Interviewer: What chemical problem does a nanobody face on FliW, a bacterial flagellar assembly factor?

Designer: The surface mixes greasy side chains with charged ones, many on loops. A binder must bury the former without stranding polar groups away from water. Every structure and outcome here is computed, and none is measured.

Interviewer: The target is: MSMQTTRFGKVEIDDSQVLTLPSGLLGFSNERHFVLLNDEEPESPFQWLHSMDTPDLAFVVMAPTYAYSDYHINLNEDHLRKLEAESADQIQVRCILTMARELSSITINLQGPILLNLEKRIGMQLVIPDGKYNTRHPLFGEQSASSSERKEQNSEKLHGKNKRKAVS

The starting nanobody is: QVKLQQSGGGLVQPGGSLRLSCAASESISNILFMGWYRQAPGNQRELVATIMVVGQTHYADSVKGRFTISRDNAKNTVYLQMNNLEPGDTAVYYCNLVLLDEDDDLAQYWGQGTQVTVSS

Here is the predicted structure of the unmutated complex.
Amino acid sequence: MSMQTTRFGKVEIDDSQVLTLPSGLLGFSNERHFVLLNDEEPESPFQWLHSMDTPDLAFVVMAPTYAYSDYHINLNEDHLRKLEAESADQIQVRCILTMARELSSITINLQGPILLNLEKRIGMQLVIPDGKYNTRHPLFGEQSASSSERKEQNSEKLHGKNKRKAVS
Amino acid sequence: QVKLQQSGGGLVQPGGSLRLSCAASESISNILFMGWYRQAPGNQRELVATIMVVGQTHYADSVKGRFTISRDNAKNTVYLQMNNLEPGDTAVYYCNLVLLDEDDDLAQYWGQGTQVTVSS
Repeated sequence: MSMQTTRFGKVEIDDSQVLTLPSGLLGFSNERHFVLLNDEEPESPFQWLHSMDTPDLAFVVMAPTYAYSDYHINLNEDHLRKLEAESADQIQVRCILTMARELSSITINLQGPILLNLEKRIGMQLVIPDGKYNTRHPLFGEQSASSSERKEQNSEKLHGKNKRKAVS
Repeated sequence: QVKLQQSGGGLVQPGGSLRLSCAASESISNILFMGWYRQAPGNQRELVATIMVVGQTHYADSVKGRFTISRDNAKNTVYLQMNNLEPGDTAVYYCNLVLLDEDDDLAQYWGQGTQVTVSS
């Protein structure tokens, strides 16, 4: 099948690519059918969650662990049932980006992750209540840069107690 | 428009090391991510490592502790230091660049690929 899009023009979609979000997204509860598009290649950090029905409605999404390696959510039995999943391992997570011309102004919504069962082609948006995450985390900010980089680089010889990065 | 030129790679014995390099043909101010992917025969292309413009890194589980991604901020060059190589690391390695274009749209570019072969 094909759909008309403002950004990509006419796009050919296989029926097996259609994702159903029975409750839609926050602020878009009547948009229930989406497709996950890439610009050129699968495996890009960035994807487009595009409405099947509304040509100019798409969300830039990304797996949050690209920027926040410790990102974690707890799924309960009700979540797994709604996603037709036997375990959390079957669920992929995408978070919506708010794009901006200034890199420091680009944010990621860690409080409202989109949960996808790509085998069953069903998804839902979850709202995390615990206050650990918010809807406007900097994507290119100091917090995202410091936590993961320090973990990945602390195997080097260190001087002092702060385990300063030593690049070899 | 942007060209990515890869260098490095080759044949190495298990336990050896290689360093891959990937340089953009031009100075680019709007880079979001640079990274490395690999593709072995008969497999899908898979992520190896990424580095955000602000230095945040991400690694596939299979390479953590053995591979290190880094960049030269002044030259838009990304490196992959591969240590303690195993036969399972044999693949064509591709560098990747993600940026914002003039219309604030995401665009990505791929290097030409370089073969890494780990053979006893």

Numbering is sequential along each chain, rather than by an antibody scheme. Does V53->M + Q56->I + Y59->K, in binding loop CDR2, make association less stable?

Designer: Yes, it is predicted to be less stable. Neither the start nor this variant has a reliable placement on FliW, so contacts cannot say why.

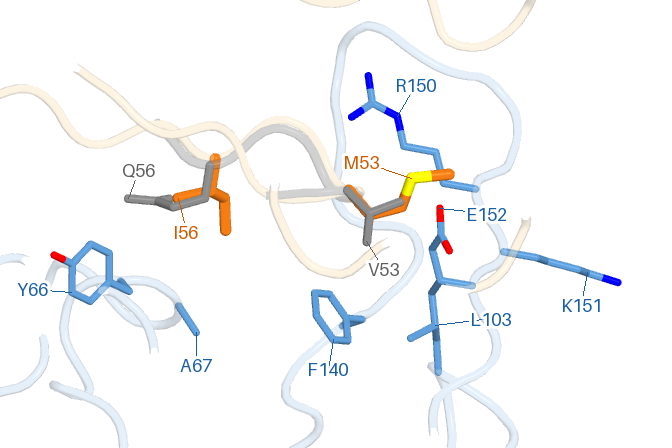
Q56->I and V53->M near target Y66, A67 and F140, with old side chains gray, new ones orange and target residues blue. Dashes in these pictures mark polar contacts in a single prediction; some don't hold up in repeat predictions, and the text doesn't count them.

Interviewer: Is I31->F + E102->D, in CDR1 and CDR3, an upgrade?

Designer: No, a predicted downgrade. With an added ring and a shorter acid, the binder still finds no convincing position.

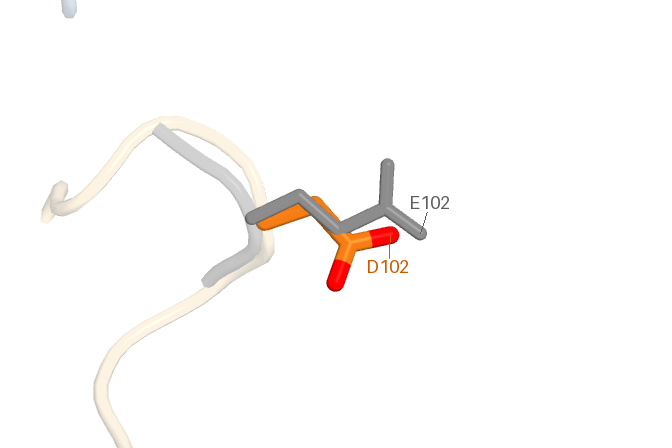
E102->D, with no target residue close enough to draw.

Interviewer: If the start acquires T50->I + H58->Y, which way does binding move?

Designer: Downward, by prediction. Both CDR2 mutations add greasy surface, but the docking remains uncertain.

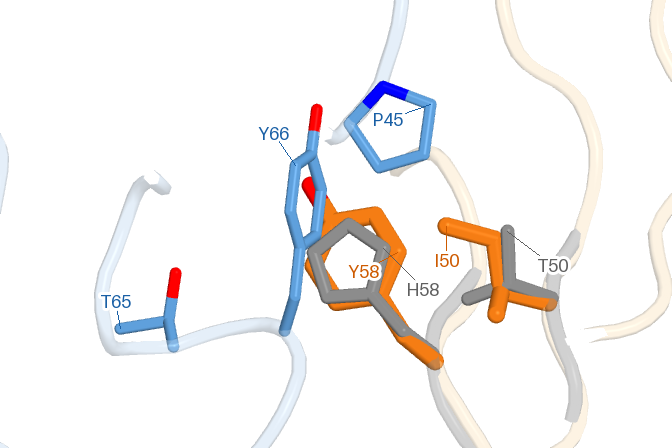
T50->I and H58->Y near target P45, T65 and Y66.

Interviewer: Does Q56->L + Y59->F + D105->E destabilize the association?

Designer: Yes, in the model. A greasier CDR2 and a longer CDR3 acid again give no interpretable interface, so the start remains the best design so far.

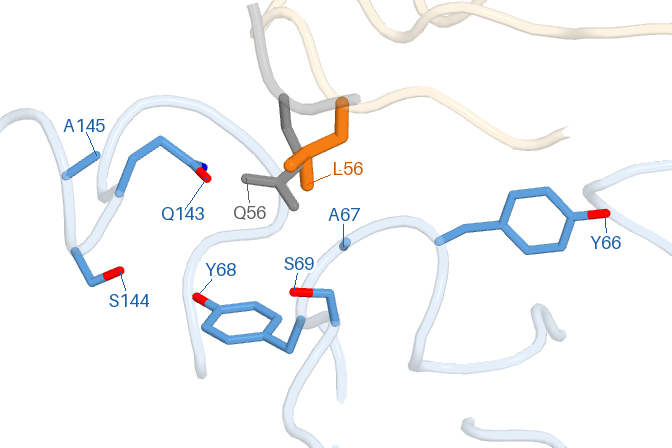
Q56->L near target Y66, A67 and Y68.

Interviewer: Is V54->D + D104->L an upgrade?

Designer: Yes, a predicted upgrade, and both carry forward. A credible complex appears. In CDR2, D54 rests on the target's F140 and hydrogen-bonds to its G141 backbone. In CDR3, L104 lies against the target's A100 and R101, whose carbon-rich stem can suit leucine. Either mutation could be responsible.

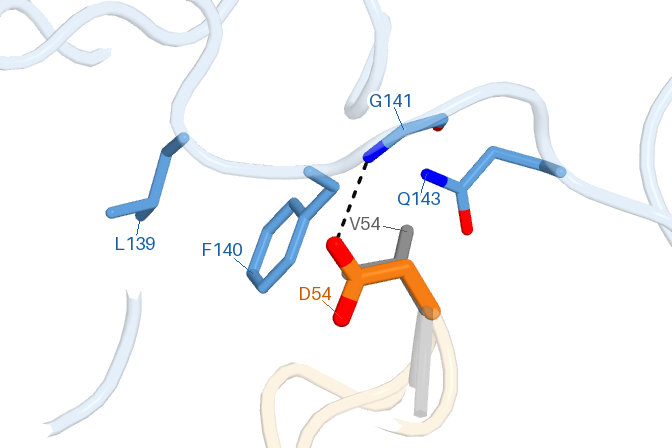
V54->D near target F140 and G141.

Interviewer: With I31->M + M52->W + L106->Y, where does binding go?

Designer: Sharply downward in the prediction, and the placement becomes unreliable. Previously I31 grazed the target's L103, M52 sat against its Y66 and F140, and L106 against its F46. The bigger rings may not fit there.

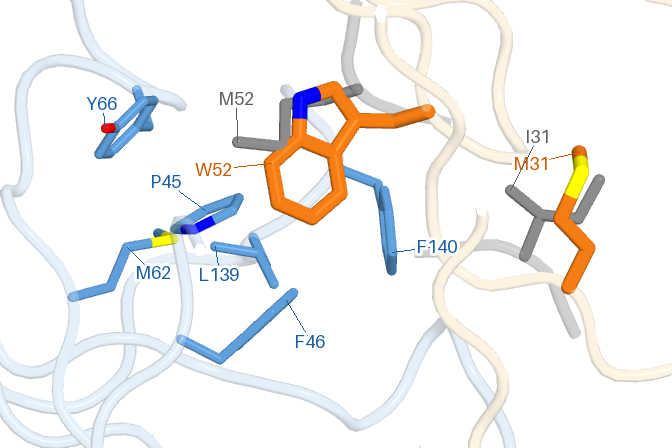
M52->W and I31->M near target F46, Y66 and F140.

Interviewer: Does V53->G + L106->P make association less stable?

Designer: No, it is predicted to be more stable, so both stay. Leucine met the target's F46; proline meets F46, W48, V60 and M99, its compact ring plausibly suiting that hydrophobic patch. G53 keeps only a light touch on the target's F140. The binder shifts, bringing its V98 onto the target's F46, while its M52 and Q56 ease off the target's Y66 and A67.

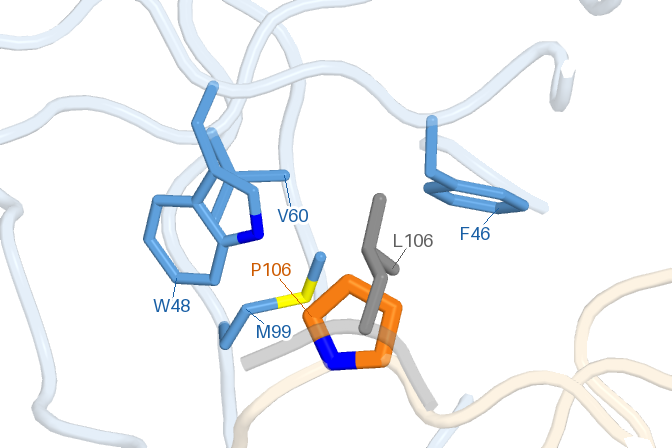
L106->P near target F46, W48, V60 and M99.

Interviewer: Is Q56->R + A107->V + Q108->N an upgrade over the best design so far?

Designer: No, a predicted sideways move, and it is not kept. As the binder shifts, R56 hydrogen-bonds to the target's A67 and L139 backbone, where glutamine made only glancing contacts. N108 bonds to the target's D39, and V107 loses a faint touch on its K163. New hydrogen bonds may merely replace those to water.

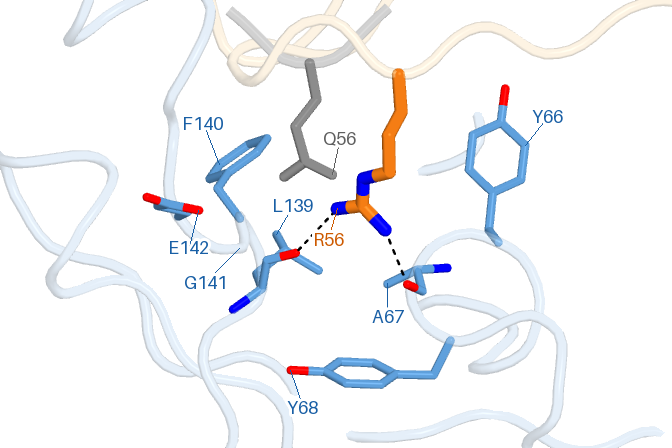
Q56->R near target A67 and L139.

Interviewer: Which way would D54->Y + G55->N move binding?

Designer: Probably nowhere; the prediction stays flat. Position 54 loses the target's F140 and G141, and 55 stays unengaged. The binder's M52 gains the target's Y66, A67 and L139, perhaps compensating. So D54's hydrogen bond looks dispensable, though D54 stays.

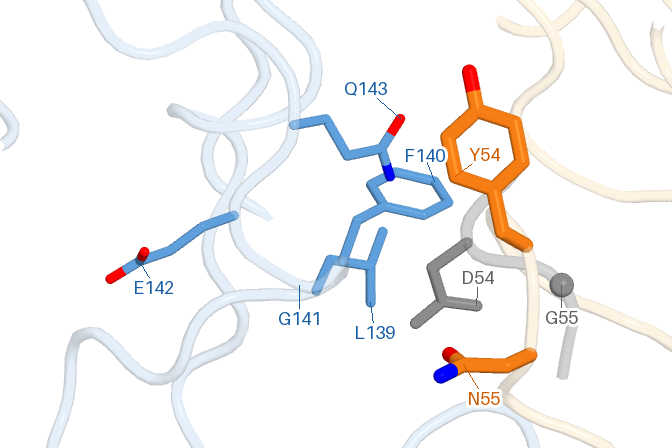
D54->Y and G55->N near target F140 and G141.

Interviewer: Does G55->N + H58->Y make association less stable?

Designer: Yes, computed stability falls. The binder shifts and Y58 reaches the target's N162 and K163, where histidine had no lasting partner; N55 still has none. The contacts don't explain the decline.

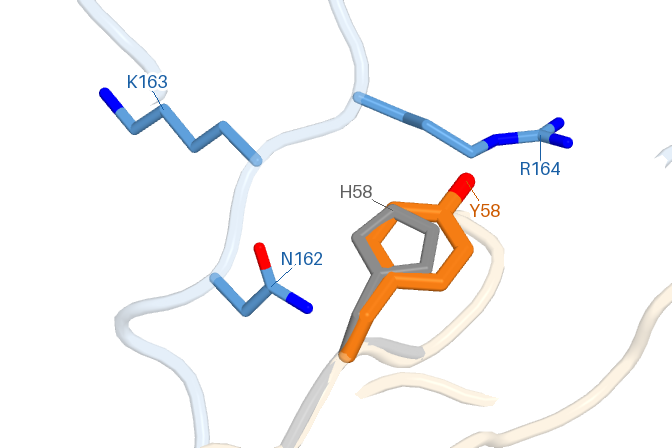
H58->Y near target N162, K163 and R164.

Interviewer: Is L32->A + D103->N an upgrade?

Designer: No, a large predicted downgrade. In CDR1, alanine still touches the target's F46 and F140, as leucine did, but the binder shifts. Position 103 has no stable contact either way. I suspect a methyl group fills too little space against those rings.

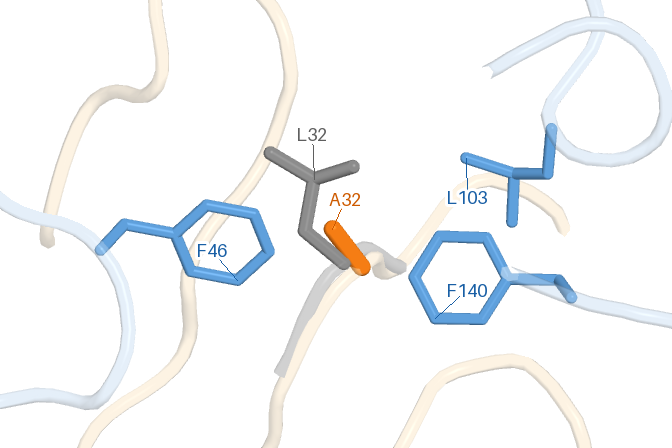
L32->A near target F46, L103 and F140.

Interviewer: Suppose the best design so far acquires F33->E + L100->Q. Where does binding go?

Designer: Far downward, by prediction, with no trustworthy placement left. F33 lay on the target's P45 and F46, and L100 on its M99. Burying polar replacements against those greasy partners is probably costly.

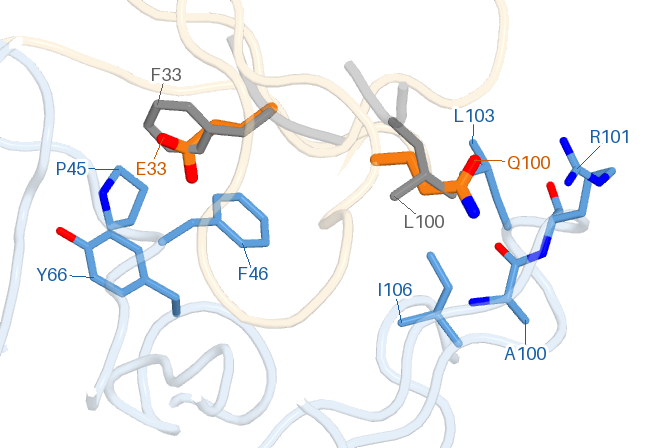
F33->E and L100->Q, overlaid on the earlier complex near target P45, F46 and R101.

Interviewer: Does L100->W + D101->E destabilize the association?

Designer: Yes, greatly in the model, and the docking again turns uncertain. Tryptophan may be too bulky where leucine met the target's M99. Lengthening D101 could also disturb its salt bridge to the target's K163.

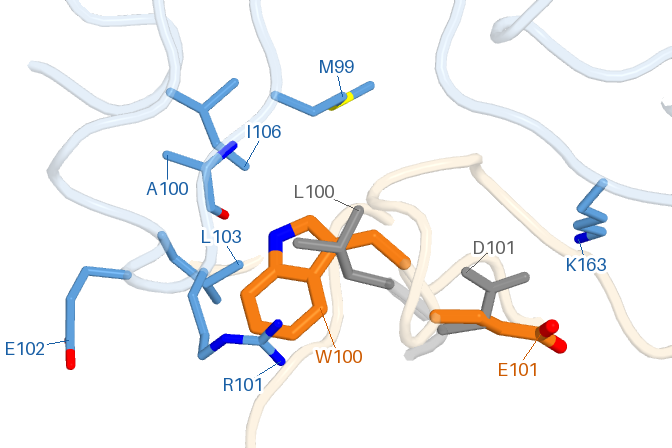
L100->W and D101->E, overlaid on the earlier complex near target M99 and K163.

Interviewer: Is L32->T + Y59->W an upgrade?

Designer: No, a steep predicted downgrade. Threonine still reaches the target's F46 and F140 from a shifted position, while 59 stays out of steady contact. Both variants that shrink L32 fare badly, suggesting its greasy bulk matters, although neither changes it alone.

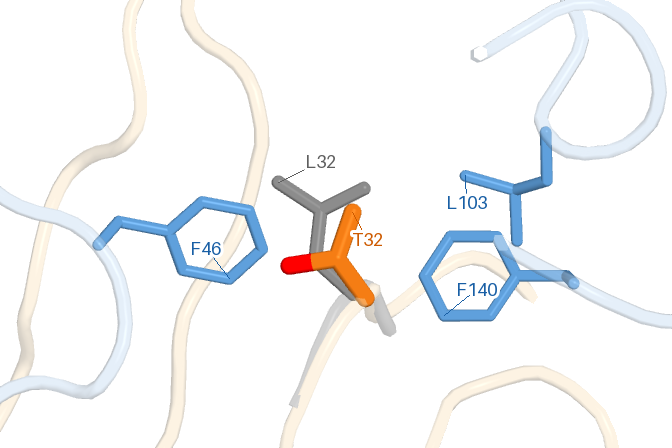
L32->T near target F46, L103 and F140.

Interviewer: Which way would Q56->R + H58->F + A107->V take binding?

Designer: Nowhere much in the prediction, so it is set aside. R56 bonds to the target's backbone at A67, L139 and E142, F58 gains its Y66, and V107 brushes its F46. But the binder shifts, and its L32 and F33 leave that F46, which may cancel the gains.

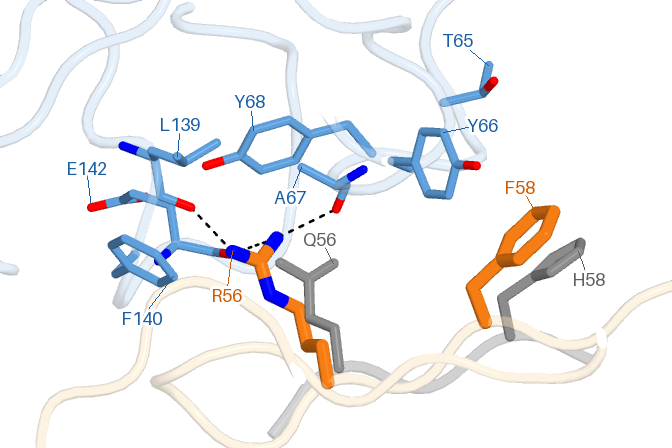
Q56->R and H58->F near target Y66, A67, L139 and E142.

Interviewer: Does D54->G + P106->D make association less stable?

Designer: Yes, that is the prediction. Glycine loses the bond to the target's G141, and D106 only skims its W48 where proline covered the hydrophobic patch. The shifted binder's V98 also leaves the target's F46. Since losing D54 was tolerated earlier, the charge replacing proline is the likelier cause.

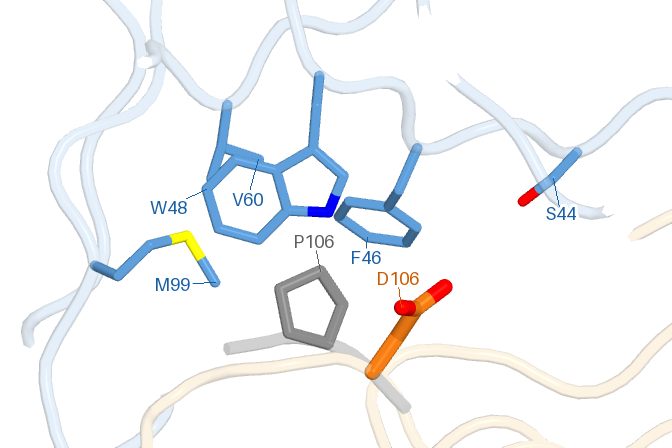
P106->D near target F46, W48, V60 and M99.

Interviewer: Is I31->L + H58->F + Q108->N an upgrade?

Designer: Yes, a predicted upgrade, and all three carry forward. L31 still only grazes the target's L103, F58 has no steady partner, and N108 trades the target's E40 for faint contact with N38 and S44. The binder shifts: its L100 and P106 leave the target's M99, and L100 settles on the target's R101. These contacts offer no clear reason for the gain.

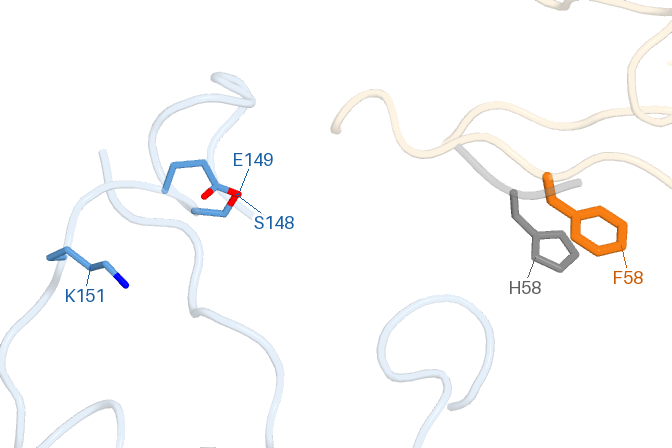
H58->F near target S148, E149 and K151.

Interviewer: With M34->S + V98->I, which way does binding move?

Designer: Upward, by prediction, and both are kept. Valine in CDR3 met the target's F46; isoleucine also reaches its P45, so the extra carbon may fill a gap. Position 34 has no lasting target contact before or after, but could act indirectly. The binder's L104 gains the target's M99, while its F33 leaves the target's F46.

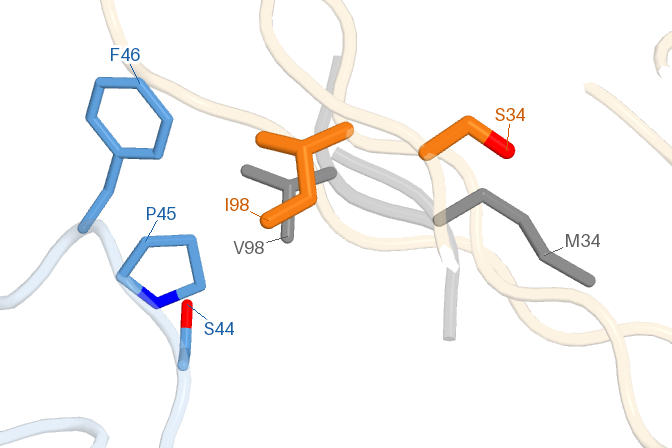
V98->I and M34->S near target S44, P45 and F46.

Interviewer: Which design is best overall?

Designer: That last variant, with a confidently modelled interface and predicted binding far better than the start's.

Its sequence is: QVKLQQSGGGLVQPGGSLRLSCAASESISNLLFSGWYRQAPGNQRELVATIMGDGQTFYADSVKGRFTISRDNAKNTVYLQMNNLEPGDTAVYYCNLILLDEDLDPANYWGQGTQVTVSS

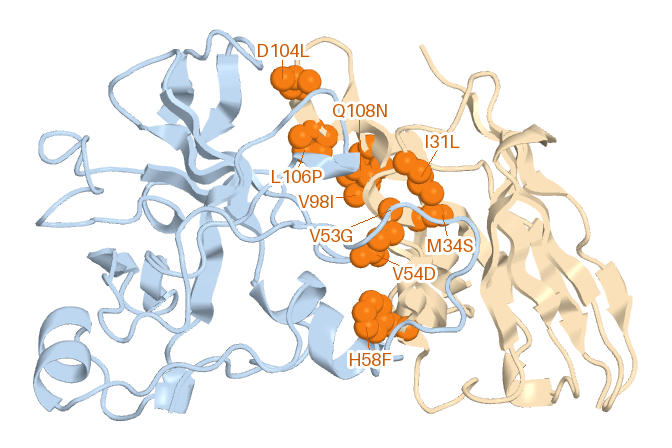
The whole final complex, with target pale blue, binder pale orange and side chains differing from the start as orange spheres.

Interviewer: What does this target want from a binder?

Designer: The predictions favor hydrophobic side chains of the right size around the target's F46: leucine at binder position 32, which also meets F140; isoleucine at 98; and proline at 106, which also covers W48 and V60. Binder F33 rests on the target's P45, M52 on its F140, and the leucines at 100 and 104 along its M99 to L103 stretch.

Around that core, framework residues Y37, R45 and W110 meet the target's P42, and binder F58 ends up against its N154, S155 and L158. Among polar contacts, binder D105 forms a salt bridge with the target's R7, and D54 bonds to its G141 backbone, though that bond appears replaceable.

The predictions disfavor variants that shrink 32, put acids at 33 or 106, make 100 polar, or add large rings at 52, 100 or 106. Extra backbone hydrogen bonds from 56 bring no net predicted gain. Every mutation comes with others, so these preferences remain inferences.